Q: What is the target, and where is its binding site?

A: It is a bacterial PIN domain-containing protein. The site is mostly helical, with hydrophobic side chains lying among charged ones. All structures and effects on binding described here come from prediction, not from laboratory measurement.

Q: The target sequence is: MKSVLFDINVILDIFLKRDPHYVPAARLFSLIEEKKLQGYLSAQSFPTLFYILSKELKRDKAMRVLEKIRIVFRVATVDEKVIDLSLASTFKDFEDAVQYYSALHVQADCLITRNKADFRVDRLPVMTPEEFLAVFGAPM

The starting design, a 75-residue minibinder, is: MSKKELEALDLLFYAKVLGYLFDSDDEEFEYYIDKNLKVAKKAIKQYKENGEISEELVEEAFSVADRVYEIFKEN

A model of the two together, with the target as the first chain:
């Protein structure tokens, strides 16, 4: 089964209904929820999601949303090796580096992000949600 | 599939995801989530059988999906 790691912004596009990105993000989420695609989020994404969601929702509701996300997504571990590789990298954004090396650590097949320029890398395919849907042939 | 038909299906998928993520005890939210799923099933069936989705069902899809989002945003 194909596996993907979501850049945190793909999840945020759903919650914040960011045009035009929220639609393809939701379609990919649905594929993962239906177990047609295996999804990962970096471990570091969970506290960040909680922080952001807590500004939009009551704390209790934000926790319940995170529980639902955790049922759908597997966690890509962030250990010393992931951190060391991220610190040694040339990424402009440290969090992006951690997401990338987390994806490599769990051997995800692809990293999904709407900002491909932020992930100029050569060890892992990087695709937008729309690009991935077109190649995967997402069923209706 | 026309652009409008695709947009309708995309919004139904979005509303389905919101219904999954947002565990609400709001009866109106639950009603529209259920209706959204039924409309999605009907739209997919029409497309598979007829090669198109009726304009009436497309309009219903936009309406239901928008209502799901509006209720989600209020909570």
């Amino acid at each position: 089964m194909k596996s993907v790691l979501f850049d945190i912004n793909v999840i945020l596009d759903i919650f914040l209904k960011r045009d035009p990105h929220y639609v393809p993000a939701a379609r990919l989420f649905s594929l993962i929820e239906e177990k047609k695609l295996q999804g990962y989020l970096s471990a570091q994404s969970f506290p960040t999601l909680f922080y952001i969601l807590s500004k939009e929702l009551k704390r209790d509701k934000a926790m319940r949303v995170l529980e639902k996300i955790r049922i759908v997504f597997r966690v890509a571990t962030v250990d010393e090796k992931v951190i060391d590789l991220s610190l040694a990298s040339t990424f402009k954004d440290f969090e992006d580096a951690v997401q990338y090396y987390s994806a490599l650590h769990v051997q995800a097949d692809c990293l999904i992000t709407r900002n491909k320029a932020d992930f100029r890398v050569d060890r892992l395919p990087v695709m937008t949600p729309e690009e991935f849907l077109a190649v995967f042939g997402a069923p209706m | 599939m026309s652009k409008k038909e695709l947009e309708a299906l995309d919004l139904l998928f979005y509303a389905k995801v919101l219904g999954y993520l947002f565990d609400s005890d709001d009866e109106e939210f639950e009603y529209y989530i259920d209706k959204n799923l039924k409309v999605a099933k009907k739209a997919i069936k029409q497309y598979k059988e007829n090669g198109e989705i009726s304009e009436e069902l497309v309009e219903e899809a936009f309406s239901v999906a928008d209502r799901v989002y509006e209720i989600f945003k209020e909570n």

How do they fit together?

A: The binder's first helix lies across the target's I14, F15, A26 and F29. The loop after it reaches the target's K61 and K68, and the third helix touches the target's K17.

Q: The first trial is F22W, in that loop. What happens?

A: Predicted affinity increases. The binder's phenylalanine rests against the target's K61, and tryptophan keeps that contact while also reaching L57. The larger ring probably covers more nonpolar surface. The binder's F72 also gains contact with the target's F15. This design becomes the parent sequence, the best so far, on which further substitutions are made and against which they are judged.

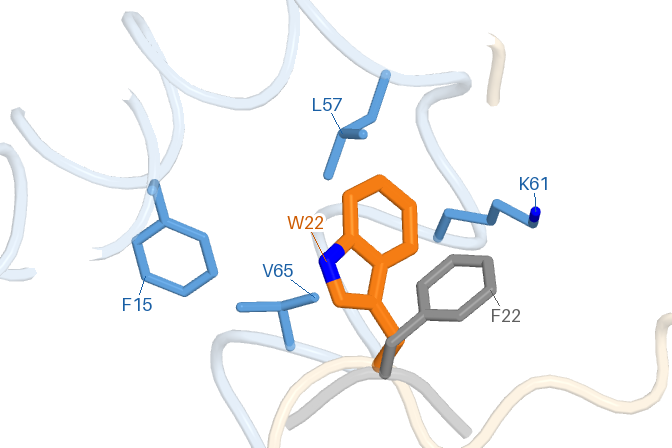
F22W is shown with the target's F15, L57, K61 and V65, with the old side chain gray, the new one orange and target residues blue. Only one of the repeated predictions is pictured each time, with dashes for its possible hydrogen bonds; a bond that most other predictions lack is treated as absent in the text.

Q: What about N75R, at the binder's C-terminus?

A: It is expected to hurt. Asparagine lies against the target's K61, whereas arginine only grazes K61 and L57. In this design the longer, positive side chain seems to find no partner. The parent sequence stays.

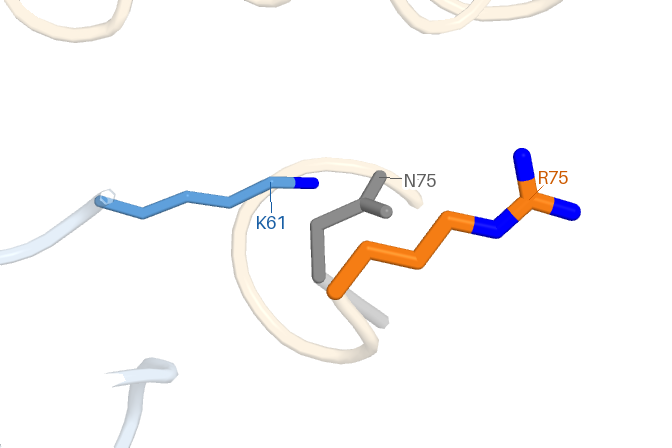
N75R is shown with the target's K61.

Q: And F72L, in the third helix?

A: Predicted affinity decreases sharply, so F72 stays. Its ring lies against the target's F15, while leucine makes no lasting contact. Leucine is hydrophobic too, but probably lacks the reach and flat face that suit this aromatic neighbor.

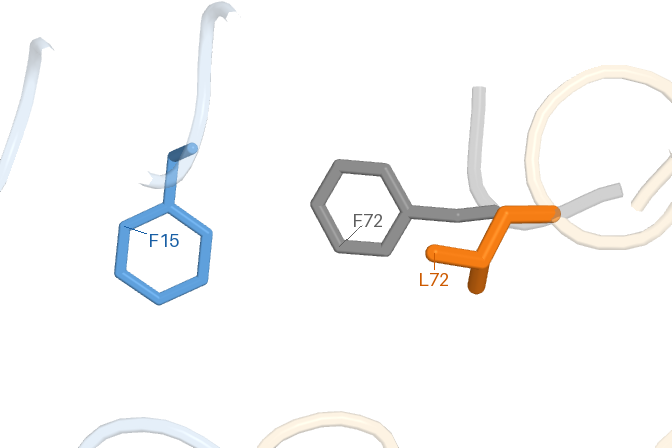
F72L is shown with the target's F15.

Q: How does L37N in the second helix fare with Y69L in the third and N75R?

A: The combination is predicted to bind worse and is dropped. Binder position 37 has no stable target contact either way. Leucine at 69 keeps little of tyrosine's contact with the target's K17, and R75 sits near the target's K61, where like charges may repel. The individual costs cannot be separated.

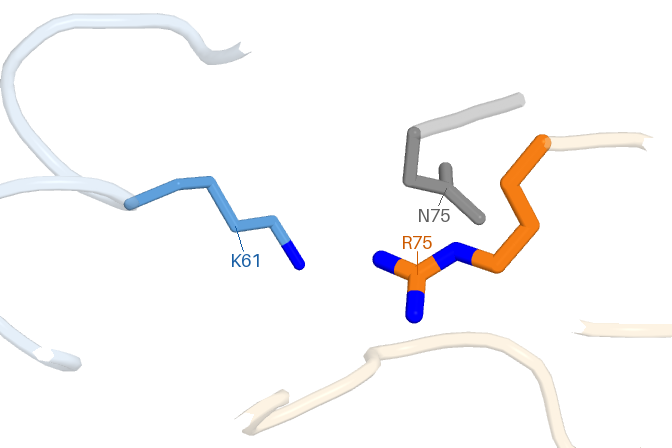
N75R is shown with the target's K61.

Q: What comes of Y20Q, in the first helix, with F72Y?

A: The pair is expected to reduce affinity and is not kept. The binder's Y20 spreads over the target's F29, E33, K68 and V72, but glutamine only skims the first three. Tyrosine at binder position 72 meets the target's L57 instead of F15. Either lost ring contact could be responsible.

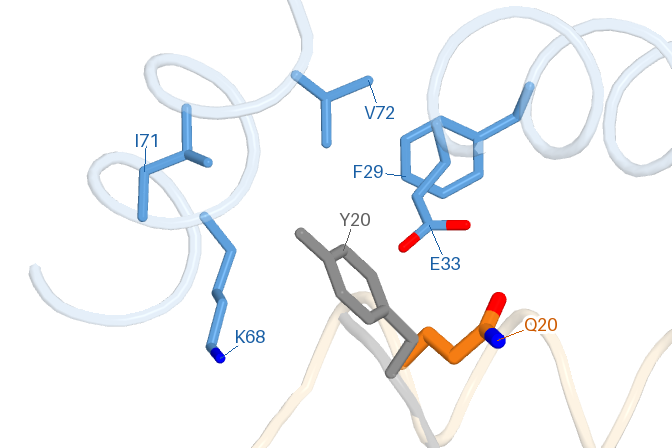
Y20Q is shown with the target's F29, E33, K68, I71 and V72.

Q: Suppose Y20F and L21T in the first helix are combined with F72H?

A: That design is predicted to bind far worse, and the parent sequence stands. In the parent, the binder's Y20 and L21 touch the target's F29, while L21 and F72 touch its F15. The variant cannot be placed reliably on the target, so its contacts are unknown. Making two hydrophobic positions more polar is a plausible cause.

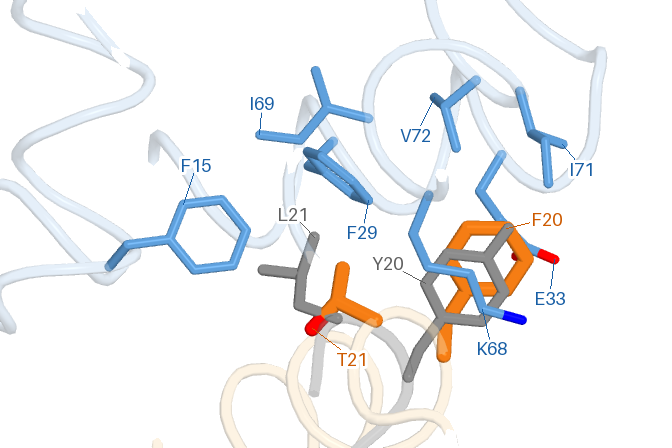
Y20F and L21T are shown with the target's F15, F29, E33, K68, I69, I71 and V72.

Q: And Y20F with F13T in the first helix and A65H in the third?

A: These are expected to enhance affinity, and all three enter the parent sequence. F20 keeps tyrosine's contacts and adds the target's I71, so the hydroxyl appears unnecessary. H65 hydrogen-bonds to the target's K17, where alanine had no lasting contact. T13 keeps the target's R27 but gives up A26 and S30, while the binder's K16 gains a hydrogen bond to S30 and a salt bridge to E34. No one substitution can take the credit.

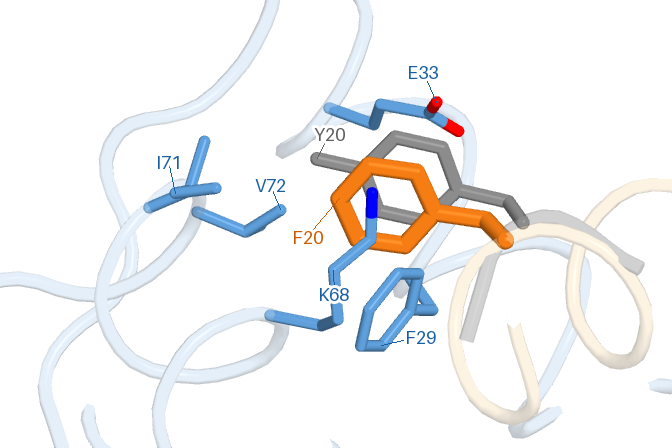
Y20F is shown with the target's F29, E33, K68, I71 and V72.

Q: What does D25W do, in the loop after the first helix?

A: It is predicted to impair binding and is discarded. Both side chains merely brush the target's R64, so the big ring gains nothing evident. The binder's F20 loses the target's I71, but the contacts offer little further explanation.

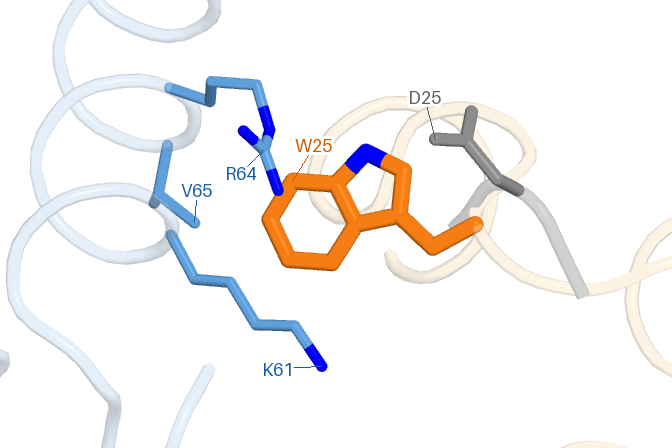
D25W is shown with the target's K61, R64 and V65.

Q: How about L9T, T13Q and V17M, all in the first helix?

A: Together they are expected to hurt badly, and none is kept. T9 loses leucine's faint contact with the target's R27, while Q13 hydrogen-bonds to that arginine, which threonine simply lay against. M17 retains valine's contacts with the target's I14, A26 and F29 but loses S30. The binder's Y14, K16 and F20 each lose a contact too. Methionine may be too long for this central spot, though it is not tested alone.

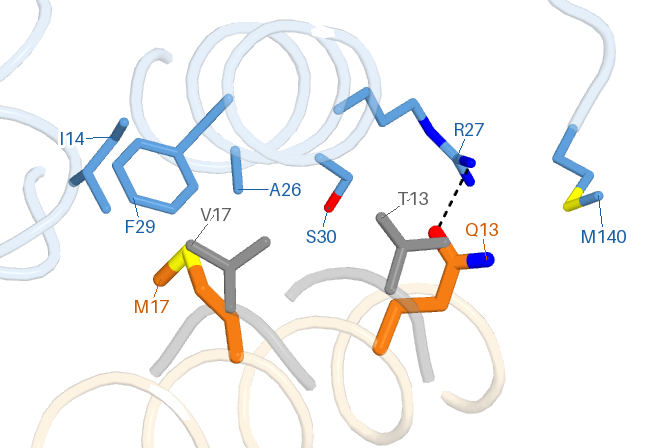
V17M and T13Q are shown with the target's I14, A26, R27, F29, S30 and M140.

Q: What is the effect of D23W, in the loop?

A: Predicted affinity is about the same, so the parent sequence keeps D23. Aspartate forms a salt bridge with the target's K68, whereas tryptophan lies against R64. With small gains and losses elsewhere, the exchange seems to balance out.

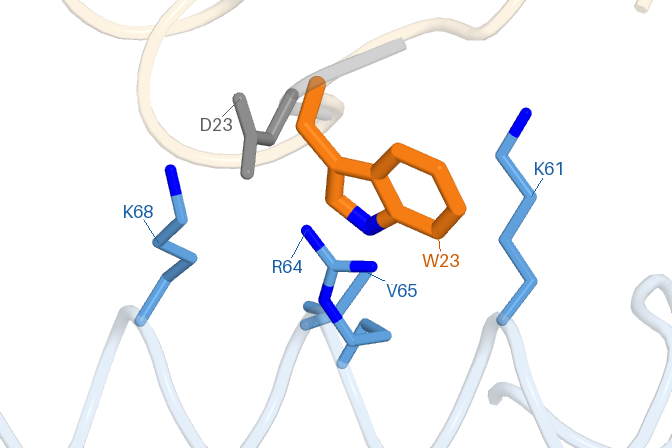
D23W is shown with the target's K61, R64, V65 and K68.

Q: And K16M, in the first helix?

A: Predicted affinity decreases, and K16 is retained. Its amino group hydrogen-bonds to the target's S30 and pairs with E34. Methionine is similarly long but uncharged, and holds no contact, suggesting that the charged tip is what counts.

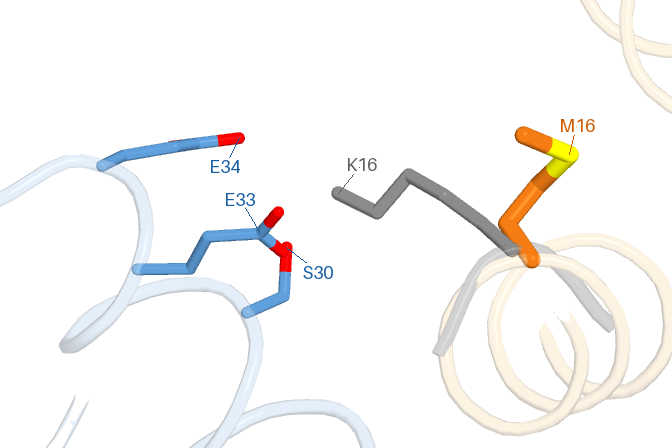
K16M is shown with the target's S30, E33 and E34.

Q: How does F20M compare with the parent sequence?

A: It is predicted to bind worse and is set aside. Methionine keeps the target's F29 and E33 but loses K68, I71 and V72, and the binder's W22 loses the target's F15 and L57. A broad ring probably spans this patch better than a slender chain.

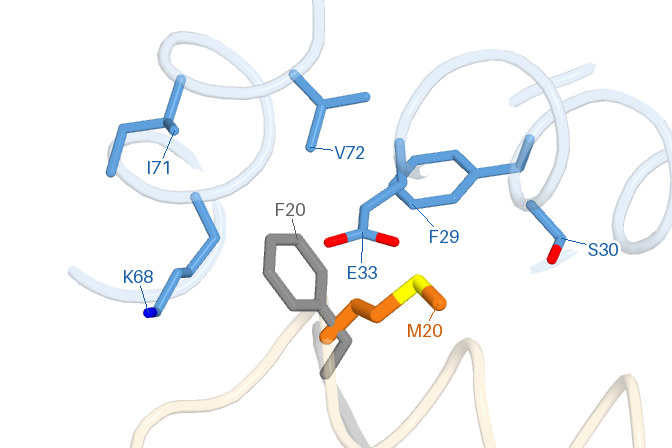
F20M is shown with the target's F29, S30, E33, K68, I71 and V72.

Q: What happens with L9E, D10F and L21V in the first helix?

A: They are expected to reduce affinity greatly, so the parent sequence is unchanged. E9 makes no lasting contact, where leucine grazed the target's R27. F10 gives up aspartate's salt bridge to R27 and lies against the target's Y22, V23 and R27. V21 keeps the target's F29 but trades I69 for F15, V65 and K68. Meanwhile the binder's K16 loses both polar links and F20 loses F29. The new contacts apparently fail to make up for those losses.

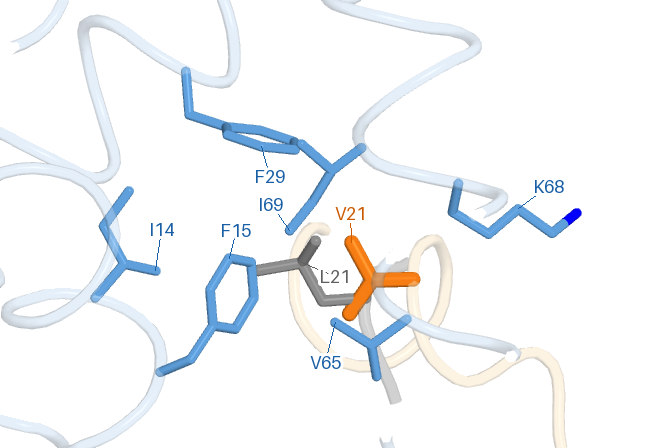
L21V is shown with the target's I14, F15, F29, V65, K68 and I69.

Q: And L6Q, early in the first helix?

A: It is expected to help and joins the parent sequence. Leucine scarcely reaches the target's R27, glutamine has no stable contact, and the binder's D10 loses its salt bridge to R27. The contacts do not explain the gain, though a polar residue may suit this peripheral position.

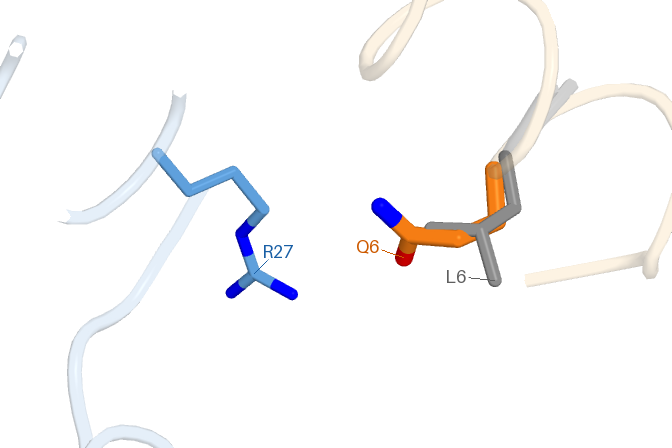
L6Q is shown with the target's R27.

Q: What follows from D10Q, L21E and W22Q?

A: They are predicted to impair binding severely and are dropped. Q10 still touches the target's V23. However, E21 loses leucine's contacts with the target's F15 and F29, and Q22 loses tryptophan's with L57 and K61. The binder shifts on the target, and its F20 leaves the target's F29 and V72. Polar side chains at 21 and 22 probably cannot anchor it on this largely nonpolar surface.

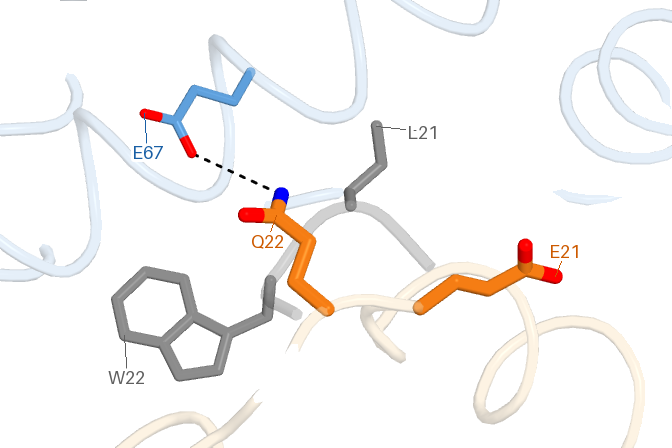
L21E and W22Q are shown with the target's E67, with the old binder laid onto the new pose.

Q: How does L11D, in the first helix, fare with N75R?

A: Predicted affinity increases, and both enter the parent sequence. D11 gives up leucine's contact with the target's Y22. Asparagine at 75 has no lasting contact in this parent, but arginine forms a salt bridge with the target's E56 and lies against L57. The binder's W22 also gains the target's V65. Arginine missed E56 in its earlier trials, so its value may depend on the surrounding sequence, and its share cannot be separated from that of L11D.

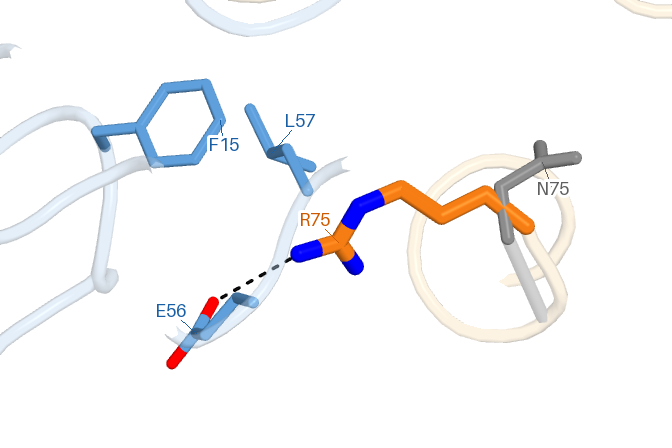
N75R is shown with the target's F15, E56 and L57.

Q: Which design is best overall?

A: The one carrying L6Q, L11D, F13T, Y20F, F22W, A65H and N75R. It is predicted to bind far better than the starting design, and its interface is modelled with confidence.

Its sequence is: MSKKEQEALDDLTYAKVLGFLWDSDDEEFEYYIDKNLKVAKKAIKQYKENGEISEELVEEAFSVHDRVYEIFKER

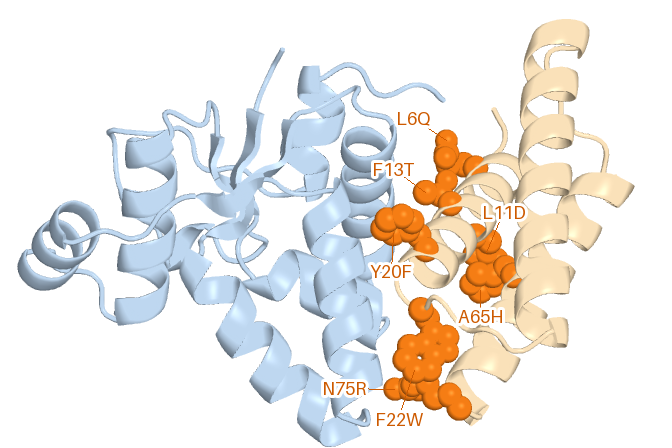
The final complex is shown with the target pale blue, the binder pale orange and side chains that differ from the start as orange spheres.

Q: What does this target want from a binder?

A: The predictions favor a hydrophobic center rich in aromatic rings: phenylalanine at binder position 20 against the target's F29, I71 and V72, tryptophan at 22 against L57, K61 and V65, and phenylalanine at 72 against F15. The binder's V17 and L21 fill in around the target's F29, though the evidence for them comes only from combined substitutions. The binder's Y14, never varied, lies against the target's I14, K17, Y22 and A26.

Around this center, they favor polar side chains with a partner, most clearly lysine at 16 for the target's S30 and E34. Histidine at 65 for K17 and arginine at 75 for E56 appear in favored combinations. Glutamine suits position 6, and 23 accepts either aspartate or tryptophan.

The predictions disfavor replacing the rings at 20 and 72 with nonaromatic side chains, combinations that make 21 or 22 polar, removing the charge at 16, tryptophan at 25, and arginine at 75 when it finds no acidic partner.